# Side-chain swaps in a nanobody against GrpE

The target is GrpE from Micrococcales, the nucleotide exchange factor of the chaperone DnaK; the sequence may cover only one domain.

Target sequence: MAARSPPSPPSLEDTLGRLGWSSYGAVGDEFDPQIHEALTSQASTEVTVPTVRLVAQPGHRVGDRVVRPARVIVAQPE

The binder is a nanobody, with three variable loops, CDR1 to CDR3, on a conserved framework.

Starting design: QVQLQESGGGLVQAGGSLRLSCAASGSFSSMLYAGWYRQAPGKQRELVAHSIIGEKPEYADSVKGRFTISRDNAKNTVYLQMNSLKPEDTAVYYCNAILRLRDDDVDLYWGQGTQVTVSS

A model of the two together, with the target as the first chain:
Amino acid sequence: MAARSPPSPPSLEDTLGRLGWSSYGAVGDEFDPQIHEALTSQASTEVTVPTVRLVAQPGHRVGDRVVRPARVIVAQPE
Amino acid sequence: QVQLQESGGGLVQAGGSLRLSCAASGSFSSMLYAGWYRQAPGKQRELVAHSIIGEKPEYADSVKGRFTISRDNAKNTVYLQMNSLKPEDTAVYYCNAILRLRDDDVDLYWGQGTQVTVSS
């Protein structure tokens, strides 16, 4: 019979989550300059509001406080 | 430190072909996004084509079927193959790229541009 492995120690992500740290940013989110930083933008006929087209780097926050913005490409309505 | 350098522009007759190259150099681990843009005199810069890791390339309607973007990751180079060129394709062509740096940060870089002139 196989021996049980001991439980892994908590990851850095688990520890930060307990302190209220989380990451954010997804393709399709409405662009919000308070939480996103646009690296560049592109005209689009497929959106009606400025919309995240690519997430180059997720944002991080602690509660409501933005630690770093998500860095994105924005689709801008034509 | 990180640089993008375009090459391959020039003068070509309508109906001809050119291949643009955009070589990325410097200390980085991956290229998340690469795009080709163009700007004709008196006009705004417009997206021509882009390549996002894990997705099919996308093209401006005006170049679909004529232009092809591709990458050679071993050479850190992005290409724009331009076939069936028309005088309205005359512009300065710029590449840009989003690179993941060694410290896992990302940033956007632009090349200086290369002139493409298509004569009738």

Numbering is sequential along each chain and follows no antibody scheme. The site on GrpE comprises loop residue Leu39 and strand residues Thr40, Gln42, Ala43, Arg53 to Gln57, Arg71 and Ile73.

All structures and binding effects here come from computed models and their scores, with nothing measured. Each mutant is compared with the reference, the best design so far, which changes only where stated.

## CDR3 and CDR1 around the target's Ile73

Binder Ile98, in CDR3, packs against the target's Leu39, Ala56 and Ile73. What does I98T do?

Prediction: The swap greatly diminishes binding, and the model cannot place the binder reliably. Threonine keeps isoleucine's branching but is smaller and polar, probably a poor match for these nonpolar neighbours.

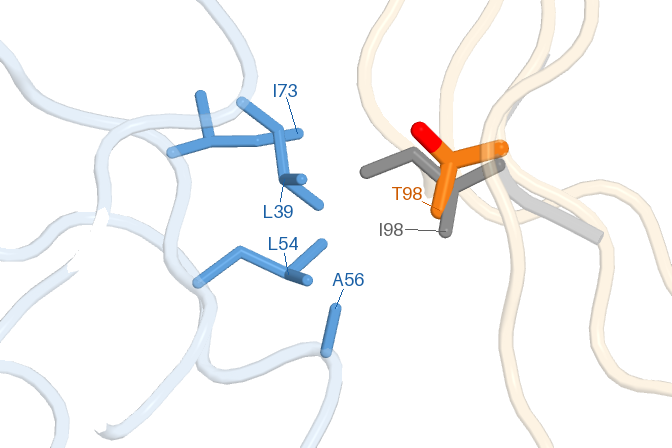
I98T beside target Leu39, Leu54, Ala56 and Ile73, with the old side chain gray, the new one orange and target residues blue. Each close-up shows one of several predicted models, with close polar atoms joined by dashes; the text counts only contacts that most of the models share.

In CDR1, binder Tyr33 hydrogen-bonds to the target's Gln42 and rests on its Leu54 and Ile73. How does Y33I fare?

Prediction: It is far inferior by the score, with no trustworthy binding pose. Isoleucine is hydrophobic but may lack the reach and flat face of a ring.

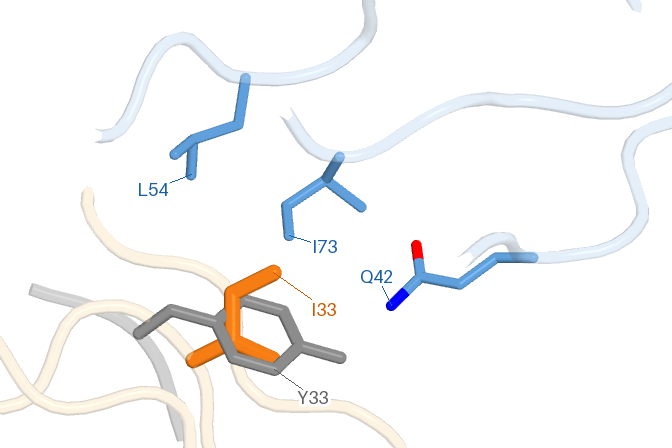
Y33I with target Gln42, Leu54 and Ile73.

Binder Asn96, at the base of CDR3, only grazes the target's Thr40. What follows from N96S?

Prediction: A loss. Serine makes no lasting contact with GrpE. So faint an original contact explains little, though asparagine may help support the loop.

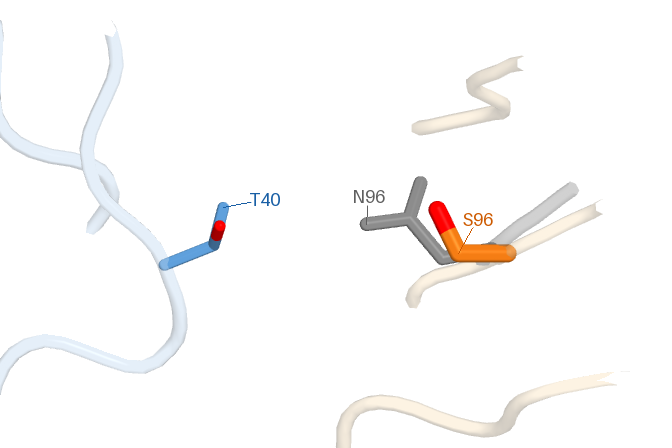
N96S near target Thr40.

Binder Asp105, in CDR3, has a hydrogen bond to the target's Gln57 and a salt bridge to its Arg71. What happens when D105N removes the charge?

Prediction: Binding is essentially unchanged. Asparagine merely brushes Gln57 and the bridge is gone. These bonds may be worth little more than the bonds to water they replace.

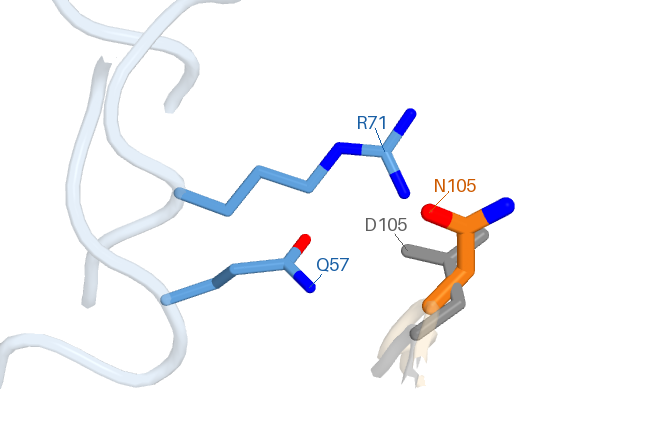
D105N with target Gln57 and Arg71.

The binder's Ile98 sits against target Leu39, Ala56 and Ile73. What is the effect of its isomer, in I98L?

Prediction: A large loss, with the binder's placement left uncertain. Leucine is similarly hydrophobic but branches farther from the backbone. Taken with threonine, this suggests that the position needs both isoleucine's shape and its nonpolar bulk.

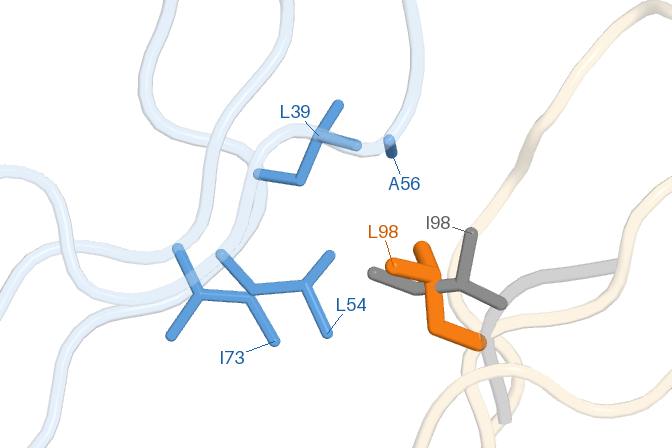
I98L with target Leu39, Leu54, Ala56 and Ile73.

Binder Tyr33 lies on target Leu54 and Ile73 and bonds to Gln42. What comes of deleting its hydroxyl with Y33F?

Prediction: The swap boosts binding, and this mutant becomes the reference. Phenylalanine packs on the target's Thr40 and Ile73. Binder His50 trades its hydrogen bond to Gln42 for packing, and binder Ile52 gains target Arg53 and Ile73, while binder Leu47 leaves Gln42 and Ile98 leaves Ala56. The ring seems to settle better without a polar tip to satisfy.

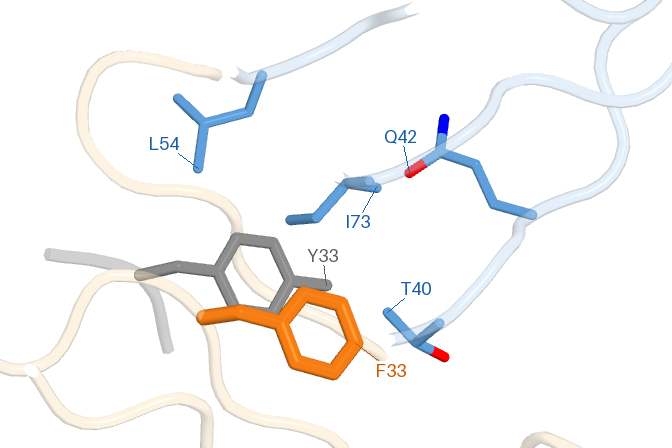
Y33F among target Thr40, Gln42, Leu54 and Ile73.

## The rim of the interface

In this reference, binder Leu108 in CDR3 hardly reaches the target's Leu39. How does L108K compare?

Prediction: It is superior by the score and is carried forward alongside Phe33. Lysine hydrogen-bonds to the backbone of Leu39, plausibly turning a marginal contact into an anchor. Binder Ile98 picks up target Thr40 and Asp105 bonds to target Gln57, although binder Ile52 and Val106 lose packing on target Ile73 and Arg71, respectively.

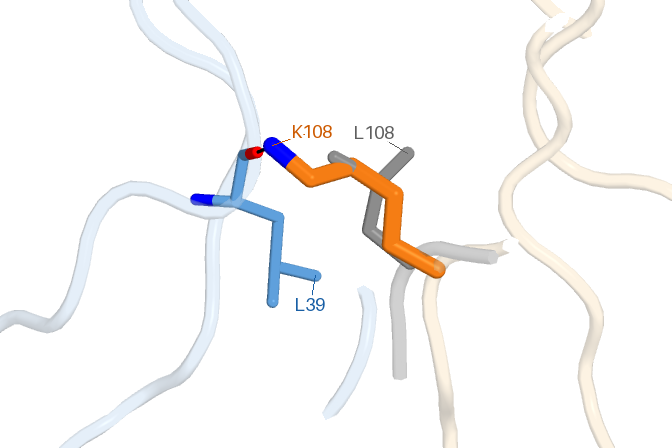
L108K beside target Leu39.

Binder Lys56, in CDR2, has no persistent contact with GrpE. Does K56R change anything?

Prediction: The score is about level. Arginine preserves the charge and likewise stays clear of the target, so the interface probably feels little difference.

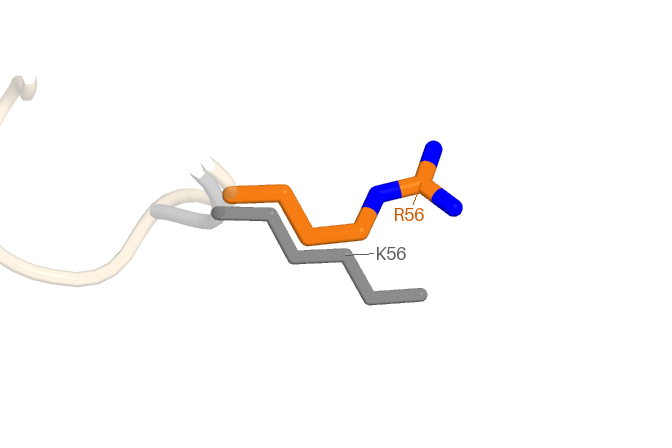
K56R, with no target residue close enough to draw.

Binder Asp107, in CDR3, paired with the target's Arg71 in the starting design but has no stable partner now. What does D107Y bring?

Prediction: Neither gain nor loss. The ring finds no stable partner either, suggesting that this position has room for bulk but little use for it.

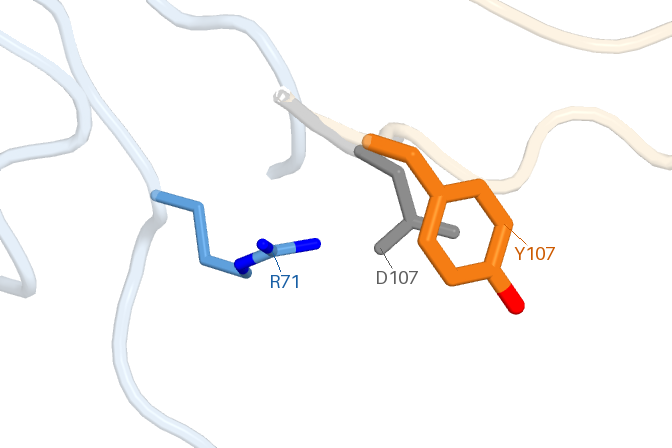
D107Y near target Arg71.

## The Gln42 side and the Ala56 side of the site

Binder Phe33 now packs against target Thr40, Gln42 and Ile73. What results from F33N?

Prediction: Binding is sharply diminished. Asparagine only skims Thr40 and Ile73. Binder Glu58 moves against Gln42, while the binder's framework residue Tyr37 loses its hydrogen bond there. A small amide apparently cannot fill the ring's space, consistent with the isoleucine result.

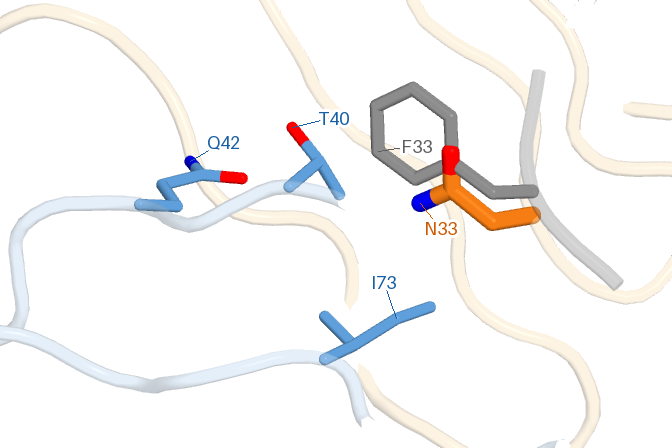
F33N with target Thr40, Gln42 and Ile73.

Binder Asp104, in CDR3, hydrogen-bonds through its backbone to the target's Gln57. How does the longer side chain of D104E fare?

Prediction: It scores much like the reference. Glutamate retains only a light touch on Gln57, so the backbone bond appears dispensable.

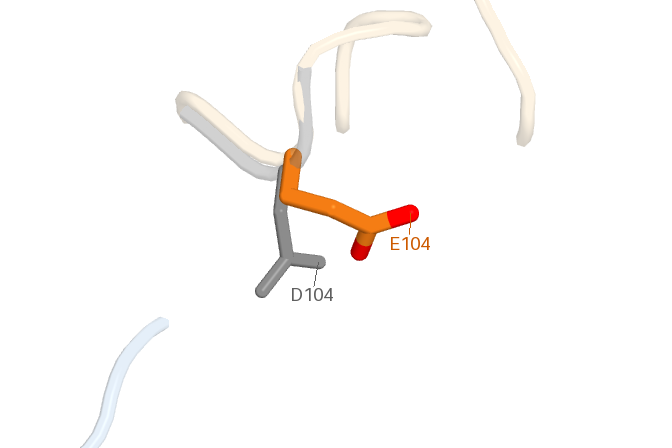
D104E, with no target residue drawn.

Binder Arg100, also in CDR3, hydrogen-bonds to the backbone of the target's Ala56. What does R100Y do?

Prediction: A heavy loss. Tyrosine scarcely meets Ala56, and binder Tyr37 lets go of target Gln42. A rigid ring probably cannot deliver a hydrogen-bond donor where the long, flexible arginine does.

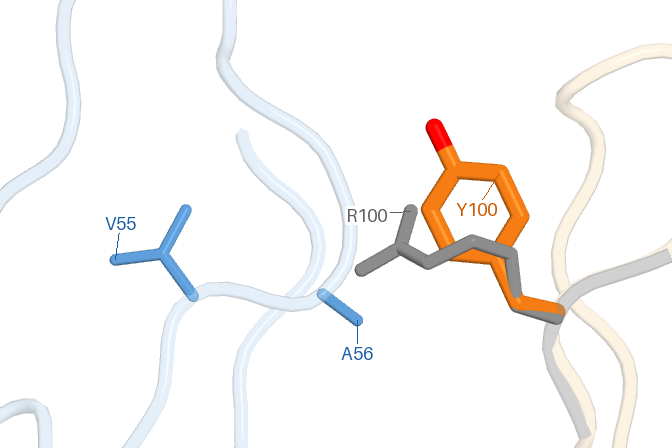
R100Y beside target Val55 and Ala56.

In CDR2, binder His50 leans on the target's Gln42. What is the outcome of H50N?

Prediction: Binding holds roughly steady. Asparagine forms a hydrogen bond to Gln42 as binder Tyr37 loses its own, perhaps an even trade. Losing the Tyr37 bond therefore need not be costly in itself.

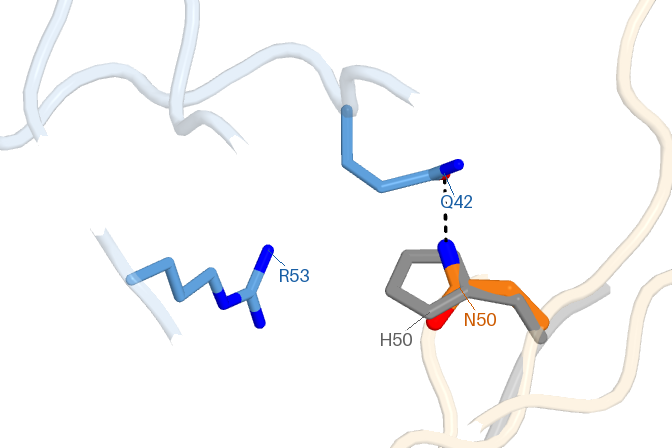
H50N with target Gln42 and Arg53.

Binder Ile52, in CDR2, packs along the target's Arg53. What happens when I52D puts a negative charge there?

Prediction: The mutant is far inferior by the score. Aspartate forms no bridge to Arg53 and just grazes target Gln42 in a shifted pose. Binder Ser51 gains a backbone bond to Gln42 and binder Ile53 meets target Ile73, but binder Tyr37 and His50 lose Gln42, and Glu58 loses its bridge to Arg53. Nonpolar packing probably holds this loop in register, and another acid near binder Glu55 and Glu58 may add repulsion.

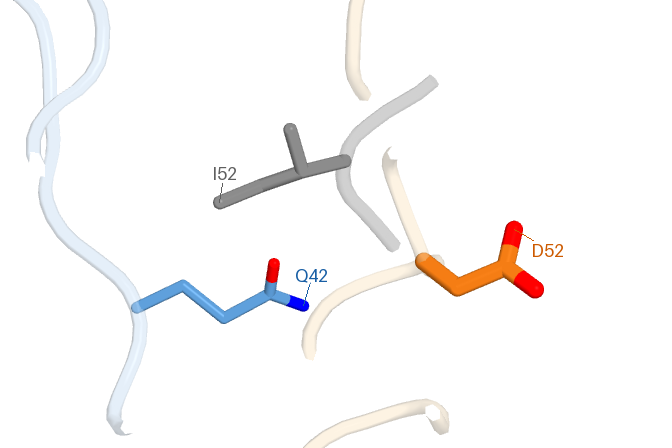
I52D near target Gln42, with the old binder laid onto the new pose.

## Along CDR3

Binder Lys108 hydrogen-bonds to the backbone of target Leu39. How does K108R, with the same charge, compare?

Prediction: It strongly diminishes binding. Arginine keeps the backbone bond, and binder Ile52 regains target Ile73 while Tyr37 loses target Gln42. These contacts do not account for so large a drop; the broader tip may fit less well than lysine's.

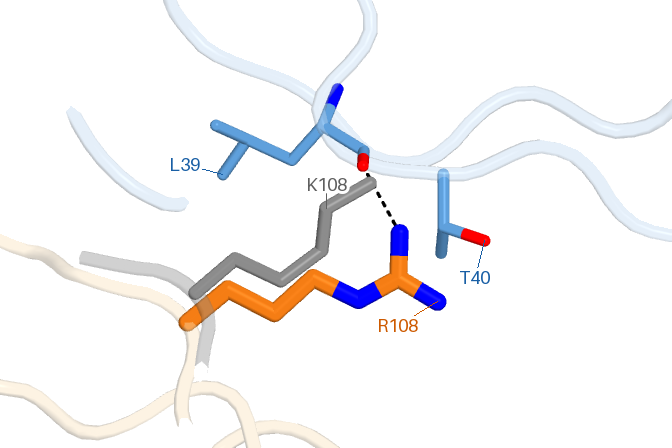
K108R with target Leu39 and Thr40.

Binder Asp105 still bonds to target Gln57 and pairs with Arg71. What does D105N do now that Phe33 and Lys108 are present?

Prediction: Again there is no appreciable change. Asparagine loses the bridge and only brushes Gln57, reinforcing the inference that this charge is optional.

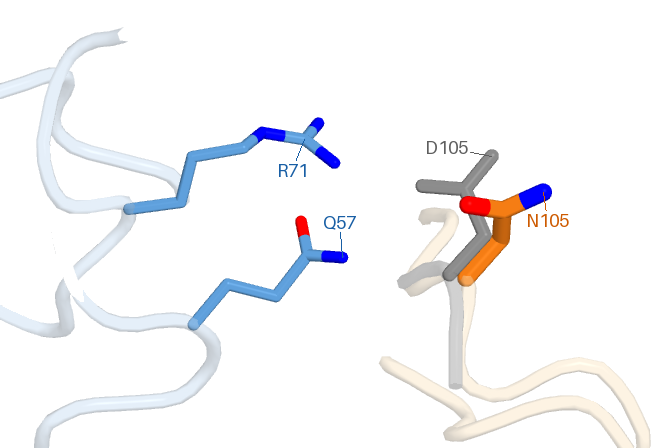
D105N beside target Gln57 and Arg71.

Binder Asp107 remains without a steady partner on GrpE. What comes of removing its side chain with D107G?

Prediction: A gain, making this mutant the reference. Glycine has no steady contact either, so contacts do not explain the result. Tyrosine also removed the charge, to no benefit, which suggests that glycine's backbone freedom helps CDR3 settle.

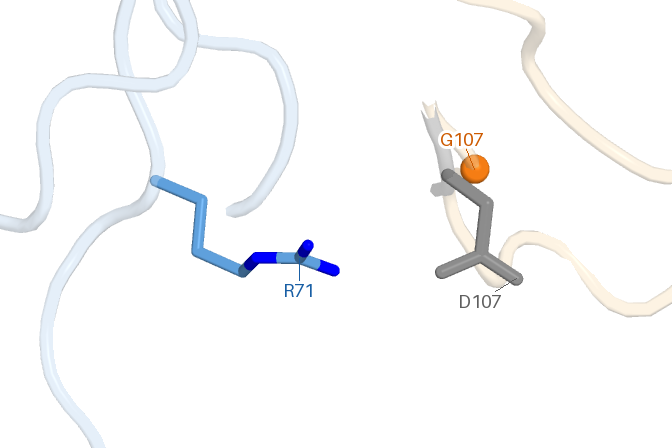
D107G near target Arg71.

With Gly107 in the loop, binder Arg100 still bonds to the backbone of target Ala56. How does R100Y fare in this setting?

Prediction: Binding is once more greatly diminished. Tyrosine makes only glancing contact with Ala56, and the bond to target Gln57 passes from binder Asp105 to the backbone of Asp104. The arginine's lost bond is common to both settings and is the likely cause.

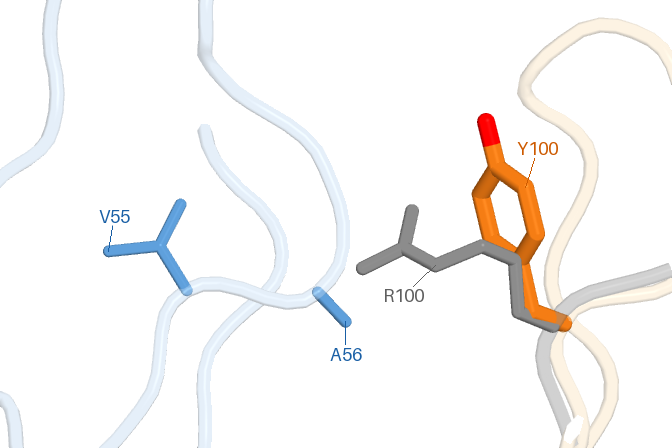
R100Y with target Val55 and Ala56.

## CDR2 at the target's Gln42

Binder His50 packs against target Gln42. What is the effect of H50Q?

Prediction: It is inferior by the score. Glutamine both packs on Gln42 and hydrogen-bonds to it, but binder Phe33 and Tyr37 lose their contacts with that residue. Since the shorter asparagine is tolerated, glutamine's extra length may crowd out the ring at position 33.

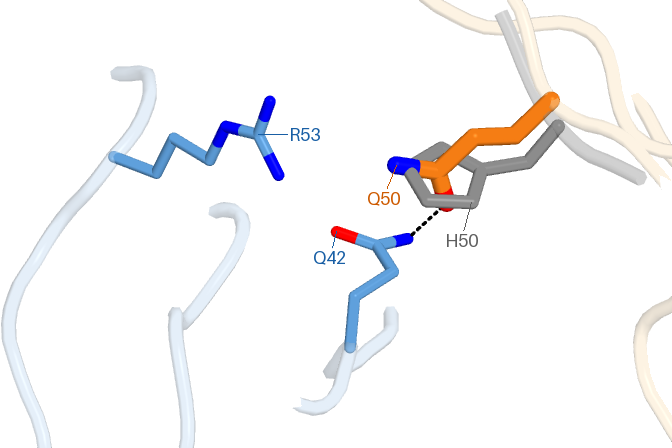
H50Q with target Gln42 and Arg53.

## What GrpE wants from a binder

The best design carries Y33F/D107G/L108K. It is far superior to the start by the score, and its modelled interface is confident.

Final design: QVQLQESGGGLVQAGGSLRLSCAASGSFSSMLFAGWYRQAPGKQRELVAHSIIGEKPEYADSVKGRFTISRDNAKNTVYLQMNSLKPEDTAVYYCNAILRLRDDDVGKYWGQGTQVTVSS

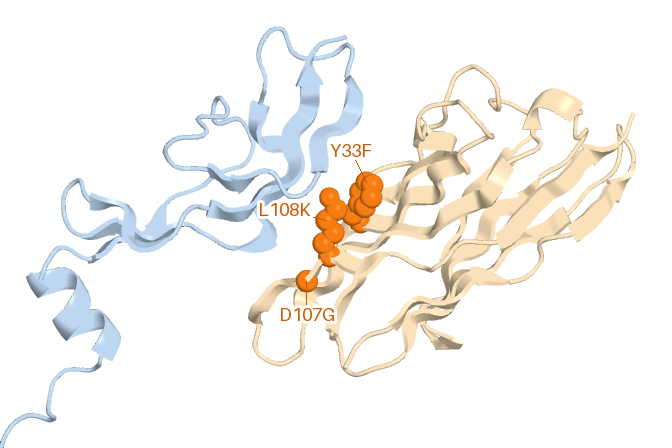
The final complex, with the target pale blue, the binder pale orange and side chains that differ from the start as orange spheres.

The predictions favor a closely fitted nonpolar centre: phenylalanine at binder position 33, over target Thr40, Gln42 and Ile73, and isoleucine at 98, against target Leu39, Thr40 and Ile73. Binder Ile52 adds packing along target Arg53.

Around that centre they favor long donors that reach the target's backbone, with binder Arg100 at Ala56 and Lys108 at Leu39. Glycine is preferred at binder position 107, histidine or asparagine at 50, and asparagine over serine at 96. Binder positions 56, 104 and 105 accept the conservative swaps tried. The binder's Leu32, Tyr37, Glu55, Glu58 and Val106 also contact GrpE, but their importance is untested.

The models argue against losing the ring at binder position 33, adding an acid at 52 or putting tyrosine at 100. Even look-alike swaps call for caution, since leucine at 98 and arginine at 108 both bring large predicted losses.